Scientist: This site on ADP-ribose pyrophosphatase YjhB, a NUDIX enzyme from Verrucomicrobiaceae, mixes aromatic and aliphatic side chains with charges of both signs. How does a nanobody cover the greasy surface while satisfying the charges beside it?

The target sequence, possibly one domain of the protein, is MHPHIPTEARLASRVILIDEQDRVLFFRGTEPLTGKTFWLMPGGGLDTGESFEDAARRELYEETGITAPLSTCVWFRRHRHTWNGQDADQFERFFVARTRSTQAISGTNPDSYMSELRWWSLSELIDSTDDFAPRRIAHLLPAILRADFPELPIDCGV

The starting nanobody is QVQLQESGGGLVQSGGSLRLSCAASRNITILNEMGWYRQAPGNQRELVASISRAGIIEYVDSVKGRFTISRDIAENTVYLQMNSLNPEDTAVYYCKGKKSGMIFDIEYWGKGTQVTVSS

Computed backbone of the complex, before any changes:
């Protein structure tokens, strides 16, 4: 049974990109109206006619220069929020990819609201008071690190 | 920031042809989609044709077989070849580009170019 894909939401793909030290790559972003910062995985919206998997591969390459095999979809979320004073409604699917952190990261298409990237270990995620998307990252990540992927995607929450 | 500039509009007789150009200020491969929209007086702006980064093309039914969208990546330009024009095609034609961001899509619009088709 497949999770429902809402017709009214912006569709996006995310990549849980894991290095050889079991760290996950995040980009730091800043909400333009409130100034609040957060960490977000590589990814973005689907192009017309694009599958979630193809969008994940494309966005990963555009933002990091990395090409890597993707898992099946492991997580999804529906996130309604406010961006620059306007309501937004996102539906996201998450895929796992592995790479080496010694590979040079060179994005060719940076968004203006993203300022830095960082590899995060599980222990750092547990100890951090920063805001991550998904907020439950530290709870959800151990299964992904073990490659214990669910038969159906898990709702990872906001 | 991407700036889009249309050209090629004008007055043409019914049955005639025009070619619109949309020059982008930056490499158009950073845009996930580009396209042409039109707006006649009193109407909503409507899609005419679009081309995705992967080359997937869509047309509104009323222009199929008469209009052709294409692009020249080296020139950072998207074209709309309009053949067999009729008075119903009279409108301001706008170039649109879309960049899919990590959180939000960003839309870029040109100022528009007038196409007038006389009977």
């Amino acid at each position: 049974m497949h999770p429902h894909i809402p017709t009214e939401a912006r569709l996006a793909s995310r990549v849980i990109l894991i290095d050889e030290q079991d760290r996950v790559l995040f980009f730091r972003g800043t909400e333009p109206l409130t100034g609040k910062t957060f960490w977000l995985m590589p990814g973005g919206g689907l192009d017309t006619g694009e599958s979630f998997e193809d969008a994940a591969r494309r966005e990963l390459y555009e933002e990091t220069g990395i090409t890597a095999p993707l898992s099946t979809c492991v997580w999804f979320r529906r996130h309604r929020h406010t961006w620059n004073g306007q309501d937004a409604d996102q539906f996201e699917r998450f895929f796992v990819a592995r790479t080496r952190s010694t590979q040079a990261i060179s994005g060719t298409n940076p968004d203006s609201y993203m300022s830095e990237l960082r590899w995060w270990s599980l222990s750092e995620l547990i100890d951090s008071t920063d805001d991550f998307a998904p907020r439950r990252i530290a709870h959800l990540l151990p299964a992904i690190l073990r490659a214990d992927f669910p038969e159906l995607p898990i709702d990872c929450g906001v | 920031q991407v700036q889009l500039q249309e050209s090629g509009g004008g007055l043409v007789q019914s049955g005639g042809s025009l070619r619109l150009s949309c020059a982008a200020s930056r490499n158009i491969t950073i845009l996930n989609e580009m396209g042409w929209y039109r707006q006649a007086p009193g109407n909503q702006r409507e899609l005419v044709a679009s081309i995705s980064r992967a080359g997937i093309i869509e047309y509104v039914d009323s222009v199929k077989g008469r209009f052709t969208i294409s692009r020249d990546i080296a020139e950072n330009t998207v074209y709309l070849q309009m053949n067999s024009l009729n008075p119903e095609d009279t409108a301001v034609y706008y170039c649109k580009g879309k960049k899919s961001g990590m959180i939000f899509d960003i839309e870029y619009w040109g100022k528009g170019t007038q196409v007038t088709v006389s009977s």

Colleague: All the structures and binding changes we discuss come from computation, not experiment. Numbering runs sequentially along each chain, without an antibody scheme, and substitutions always refer to the binder.

Scientist: Take K99L+M102P+F104V, in CDR3. K99 pairs with target D111, M102 lies against target F27, L40, P42 and M114, and F104 touches target W83. If built, would this variant beat the starting design?

Colleague: Probably not; they are predicted to be about even. The salt bridge goes and P102 makes fewer contacts, while V104 gains a backbone hydrogen bond to target Y113. Gains and losses may cancel. The starting design remains the parent sequence.

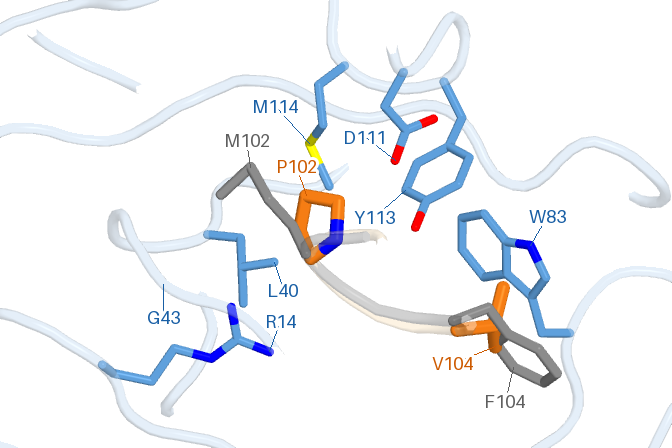
M102P and F104V near target R14, W83 and Y113, with old side chains gray, new ones orange and target residues blue. Only one of the repeated predictions is pictured each time, with dashes for its possible hydrogen bonds; only those that persist from model to model count as bonds in the text.

Scientist: I56 in CDR2 grazes target T48 and G49, S100 rests on target G45, and M102 has its hydrophobic contacts. If we make I56K+S100A+M102A, do we lose affinity?

Colleague: Yes, predicted affinity falls, and no reliable pose emerges. Trimming methionine to alanine could cost packing, but proline was tolerated there in another combination, so the cause is uncertain.

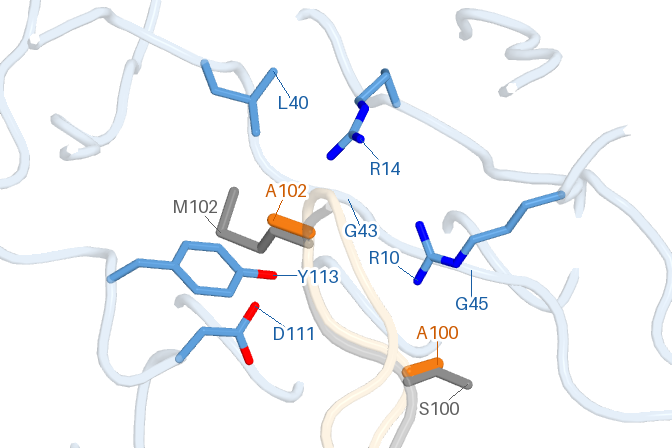
M102A and S100A with target R14, L40 and G45.

Scientist: The backbone of G101 hydrogen-bonds to target R10, and I103 nestles among target F38, L40, W83, Y113 and M114. Is G101Q+I103Y likely to harm binding?

Colleague: Yes, it is predicted to be harmful, so the parent sequence stays. Without a dependable pose, I cannot say which larger side chain is responsible.

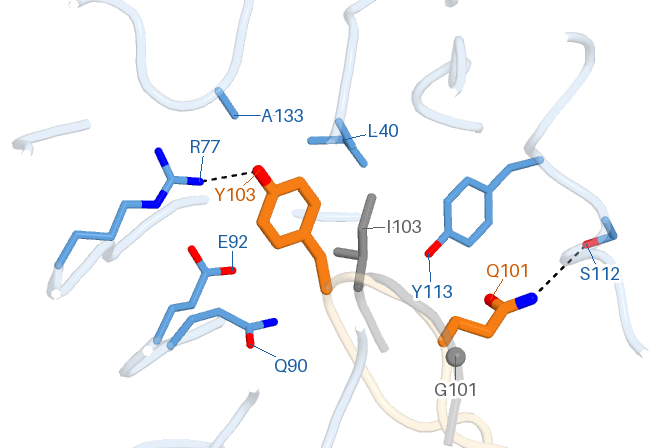
I103Y and G101Q with target L40, Q90 and Y113.

Scientist: Binder E58 only brushes target T48, K98 has no steady partner, and I103 sits in that hydrophobic cluster. Can E58Y+K98R+I103W out-bind the parent sequence?

Colleague: Yes, it is predicted to, and it becomes the parent sequence. The pose shifts: Y58 lies against target T48, R98 forms a salt bridge with target D47, and W103 meets target H81, W83, A88 and Q90, hydrogen-bonding to the histidine. M102 takes over the cluster that I103 occupied. Added aromatic packing and the new charge pair could both contribute.

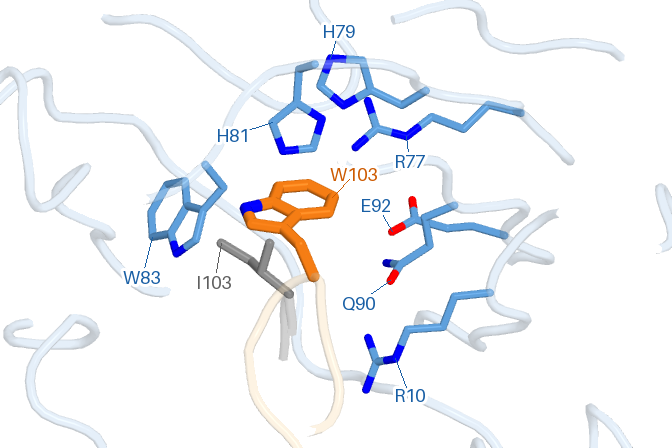
I103W with target H81, W83 and Q90.

Scientist: G101 still bonds to target R10 through its backbone, and D105 forms a salt bridge with that arginine. Supposing G101I+D105E were built, would it be expected to bind better than the parent sequence?

Colleague: Probably not; it is predicted to fall far short, with no trustworthy pose. Isoleucine's branched side chain may strain the loop, or the longer glutamate may misplace the charge.

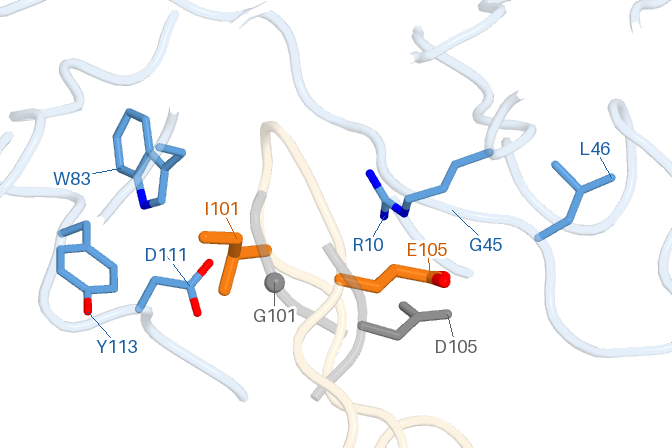
G101I and D105E with target R10, W83 and Y113.

Scientist: N32 in CDR1 lightly touches target D47, R53 in CDR2 lightly touches target E62, and R98 pairs with D47. Does N32Y+R53I+R98K cost affinity?

Colleague: Yes, predicted affinity drops sharply, and the pose is unresolved. Both arginines face acidic residues, so replacing them may weaken the electrostatic match, though tyrosine could also be at fault.

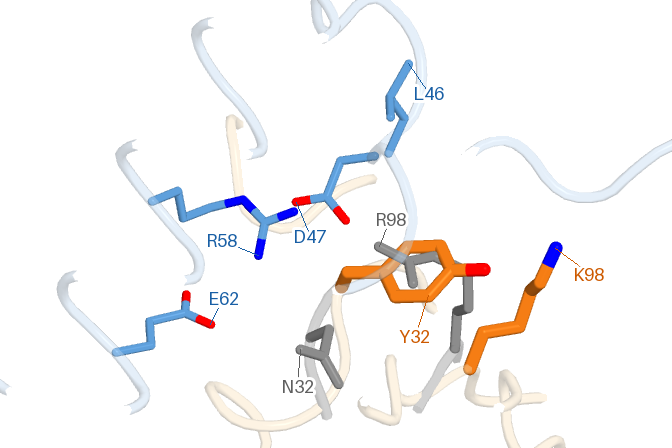
R98K and N32Y with target D47 and E62.

Scientist: M102 now contacts target F38, L40, W83, Y113 and M114. Would M102R alone be harmful?

Colleague: Yes, binding is expected to suffer. No pose is convincing, but placing a charge among those largely nonpolar side chains is plausibly expensive.

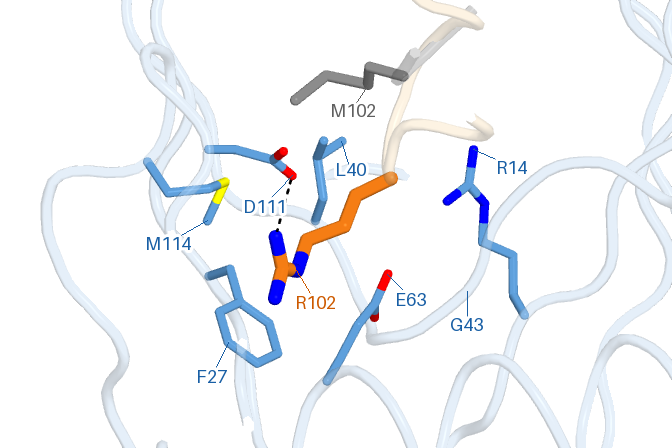
M102R with target F27, L40 and M114.

Scientist: F104 spreads across target W83, Q86, D87 and A88, while D105 pairs with target R10. Can F104V+D105E outdo the parent sequence?

Colleague: No, it is predicted to bind less well, again without a reliable pose. D105E has now appeared in two weaker variants, which makes it suspect, though never on its own.

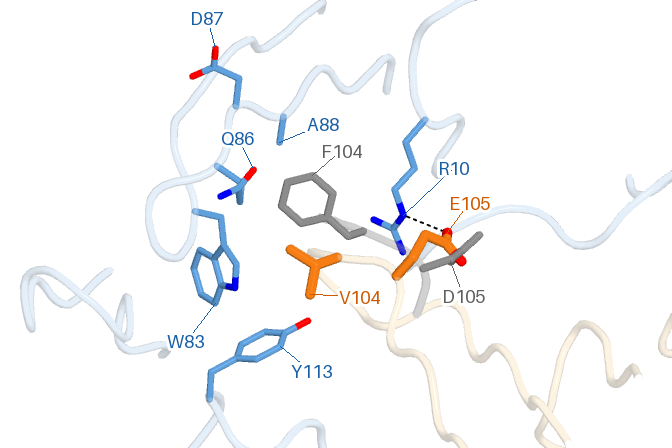
F104V and D105E with target R10, W83 and A88.

Scientist: In CDR2, neither A54 nor I56 has a steady target contact now. Would an A54S+I56S variant beat the parent sequence?

Colleague: Most likely, yes, and we carry it forward. Neither serine makes a steady contact either. Nearby R53 gains a salt bridge with target D111, and M102 loses touch with target M114. The effect may be indirect; the contacts do not clearly explain it.

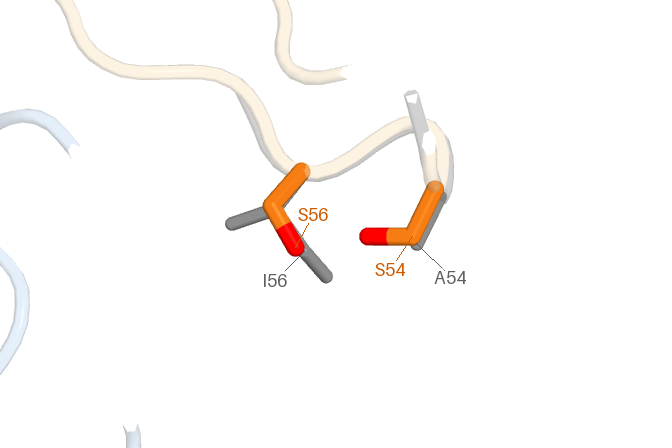
A54S and I56S, with no target residue close enough to draw.

Scientist: Back to G101 and its backbone bond to target R10. If we make just G101S, do we lose affinity?

Colleague: Yes, the predicted loss is large. S101 keeps that bond and touches target Y113, and M102 regains target M114, but R53 loses target D111. Such modest changes hardly explain the drop; the loop may be sensitive to which side chain sits here.

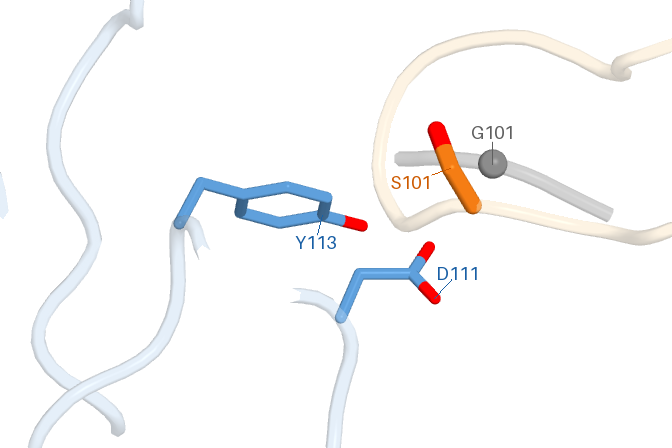
G101S with target D111 and Y113.

Scientist: F104 still covers target W83 and Q86 through A88. Is F104V by itself likely to hurt?

Colleague: No, it is likely beneficial, and it joins the parent sequence. V104 touches only target A88, while M102 recovers target M114 and R53 releases target D111. Perhaps the smaller side chain lets the loop settle. This also casts more suspicion on D105E, although the parent sequence has changed since that pairing.

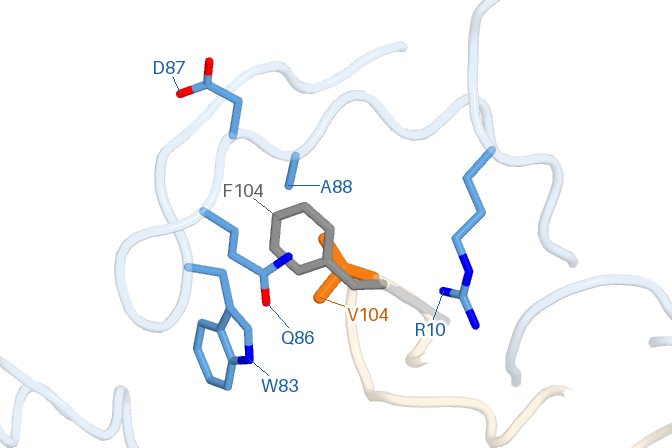
F104V with target W83, Q86 and A88.

Scientist: With valine nearby, M102 sits against target F38, L40, W83, Y113 and M114. Can M102R out-bind this parent sequence?

Colleague: No, the prediction puts it far behind. R102 still reaches target L40, W83 and Y113, but loses F38 and M114 and finds no salt bridge. That suggests a pocket with little to compensate a buried charge.

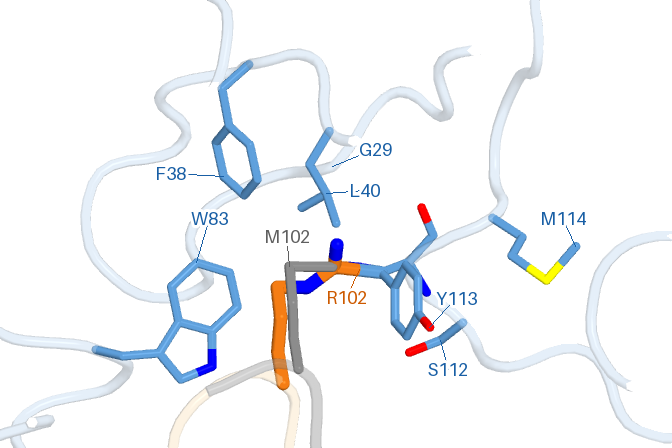
M102R with target F38, L40, Y113 and M114.

Scientist: I30 in CDR1 has no steady contact, and G101 retains its backbone bond to target R10. Assuming I30S+G101D were built, would it be predicted to bind better?

Colleague: Most likely, yes, so this is the new parent sequence. S30 stays clear of the target. The backbone of D101 bonds to target W83, and S100 picks up a hydrogen bond to target R10. That rearrangement may help, though the substitutions cannot be separated. Apparently glycine is not essential here.

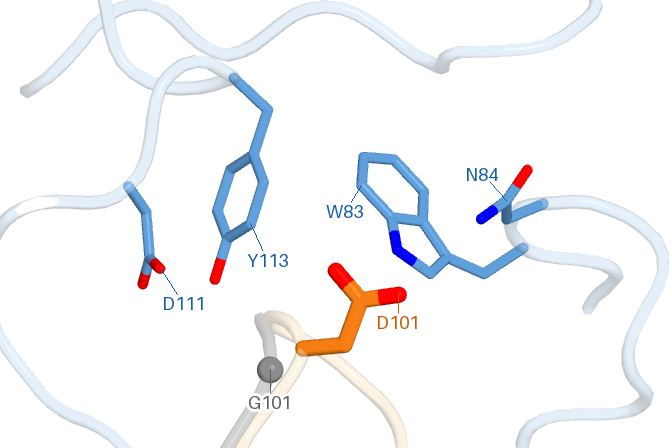
G101D with target W83, N84 and Y113.

Scientist: R53 now forms a salt bridge with target E62. Do we give up affinity with R53G?

Colleague: Yes, a great deal, by prediction. G53 has no steady contact and the pose shifts, with Y58 leaving target G49 and D101 losing its bond to target W83. The arginine probably helps hold the whole binder in position.

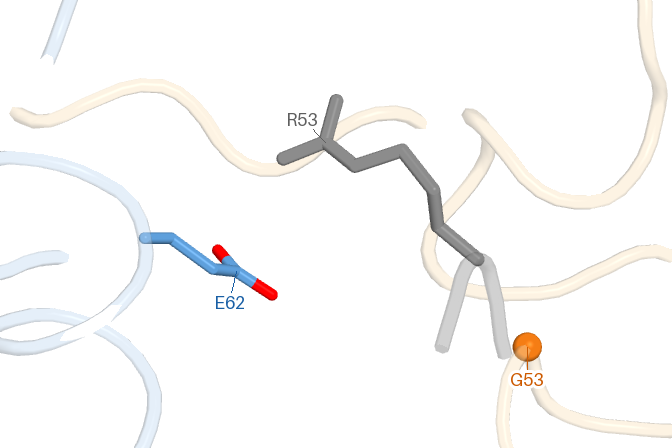
R53G with target E62.

Scientist: N32 and S52 both skim target D47, and R98 pairs with it, while also lying near the positive target R10. Is N32P+S52R+R98L likely to be harmful?

Colleague: Yes, it is predicted to be very harmful. R52 hydrogen-bonds to the backbone of target T48 and R53 pairs with D47, but L98 has no steady partner, and E33 loses its packing and backbone bond with T48. The new contacts seem a poor trade for the old.

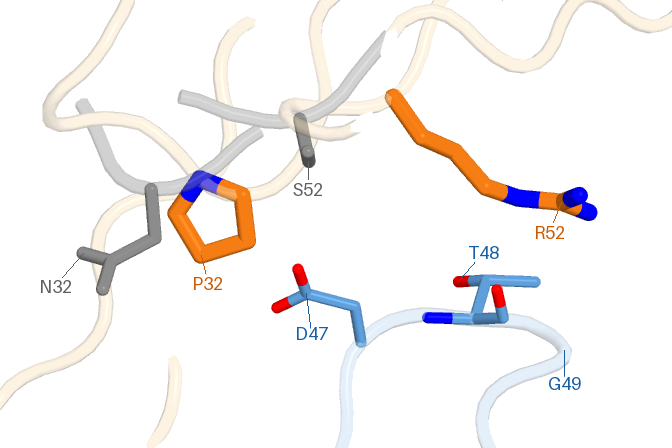
S52R and N32P with target D47, T48 and G49.

Scientist: D101 bonds to target W83, M102 fills the hydrophobic pocket, and W103 lies against target L40, H81, W83 and Q90. Can D101G+M102L+W103V out-bind the parent sequence?

Colleague: No, it is expected to fall well short. The pose shifts: G101 bonds to target R10, L102 moves toward target F27 and P42, and V103 contacts target F38, W83 and Y113. This resembles the starting arrangement, suggesting that tryptophan's bulk may help set the loop's position, though its substitution is not isolated.

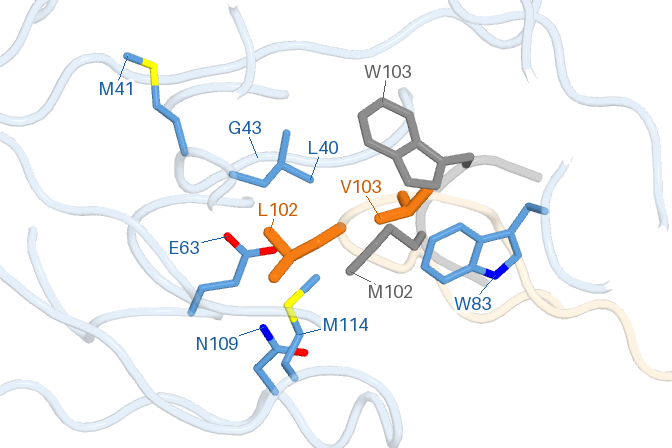
M102L and W103V with target L40, W83 and M114.

Scientist: Which design comes out best overall?

Colleague: The one carrying I30S+A54S+I56S+E58Y+K98R+G101D+I103W+F104V. It is predicted to bind far better than the start, with a confidently modelled interface.

Its sequence is QVQLQESGGGLVQSGGSLRLSCAASRNITSLNEMGWYRQAPGNQRELVASISRSGSIYYVDSVKGRFTISRDIAENTVYLQMNSLNPEDTAVYYCKGRKSDMWVDIEYWGKGTQVTVSS

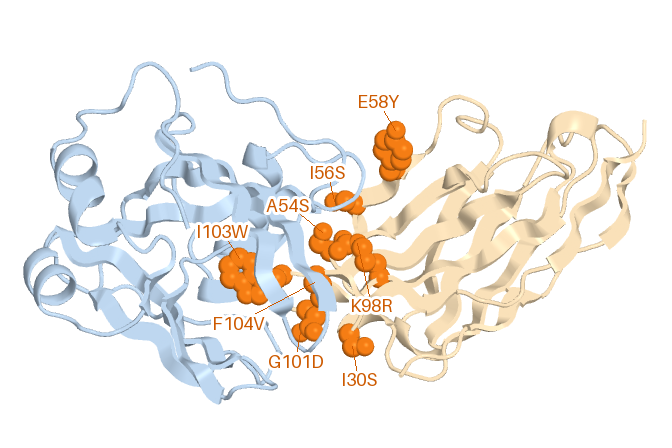
The final complex, with the target pale blue, the binder pale orange and side chains that differ from the start as orange spheres.

Scientist: So what does this target want from a binder?

Colleague: The predictions favor a hydrophobic CDR3 tip surrounded by matched charges. Binder position 102 suits a flexible, uncharged methionine among target F38, L40, W83, Y113 and M114. Position 103 suits tryptophan against target H81, W83 and Q90, and 104 a compact valine beside target A88. Around them, binder R53 pairs with target E62, R98 with D47, K99 with D111, and D105 with R10. Binder E33 and Y58 hold target T48, while S100 and D101 supply hydrogen bonds.

The clearest things to avoid are arginine at 102, glycine at 53 and serine at 101, each predicted to weaken binding on its own. Lengthening D105 or replacing R98 also looks unfavorable, though that evidence comes only from combined substitutions.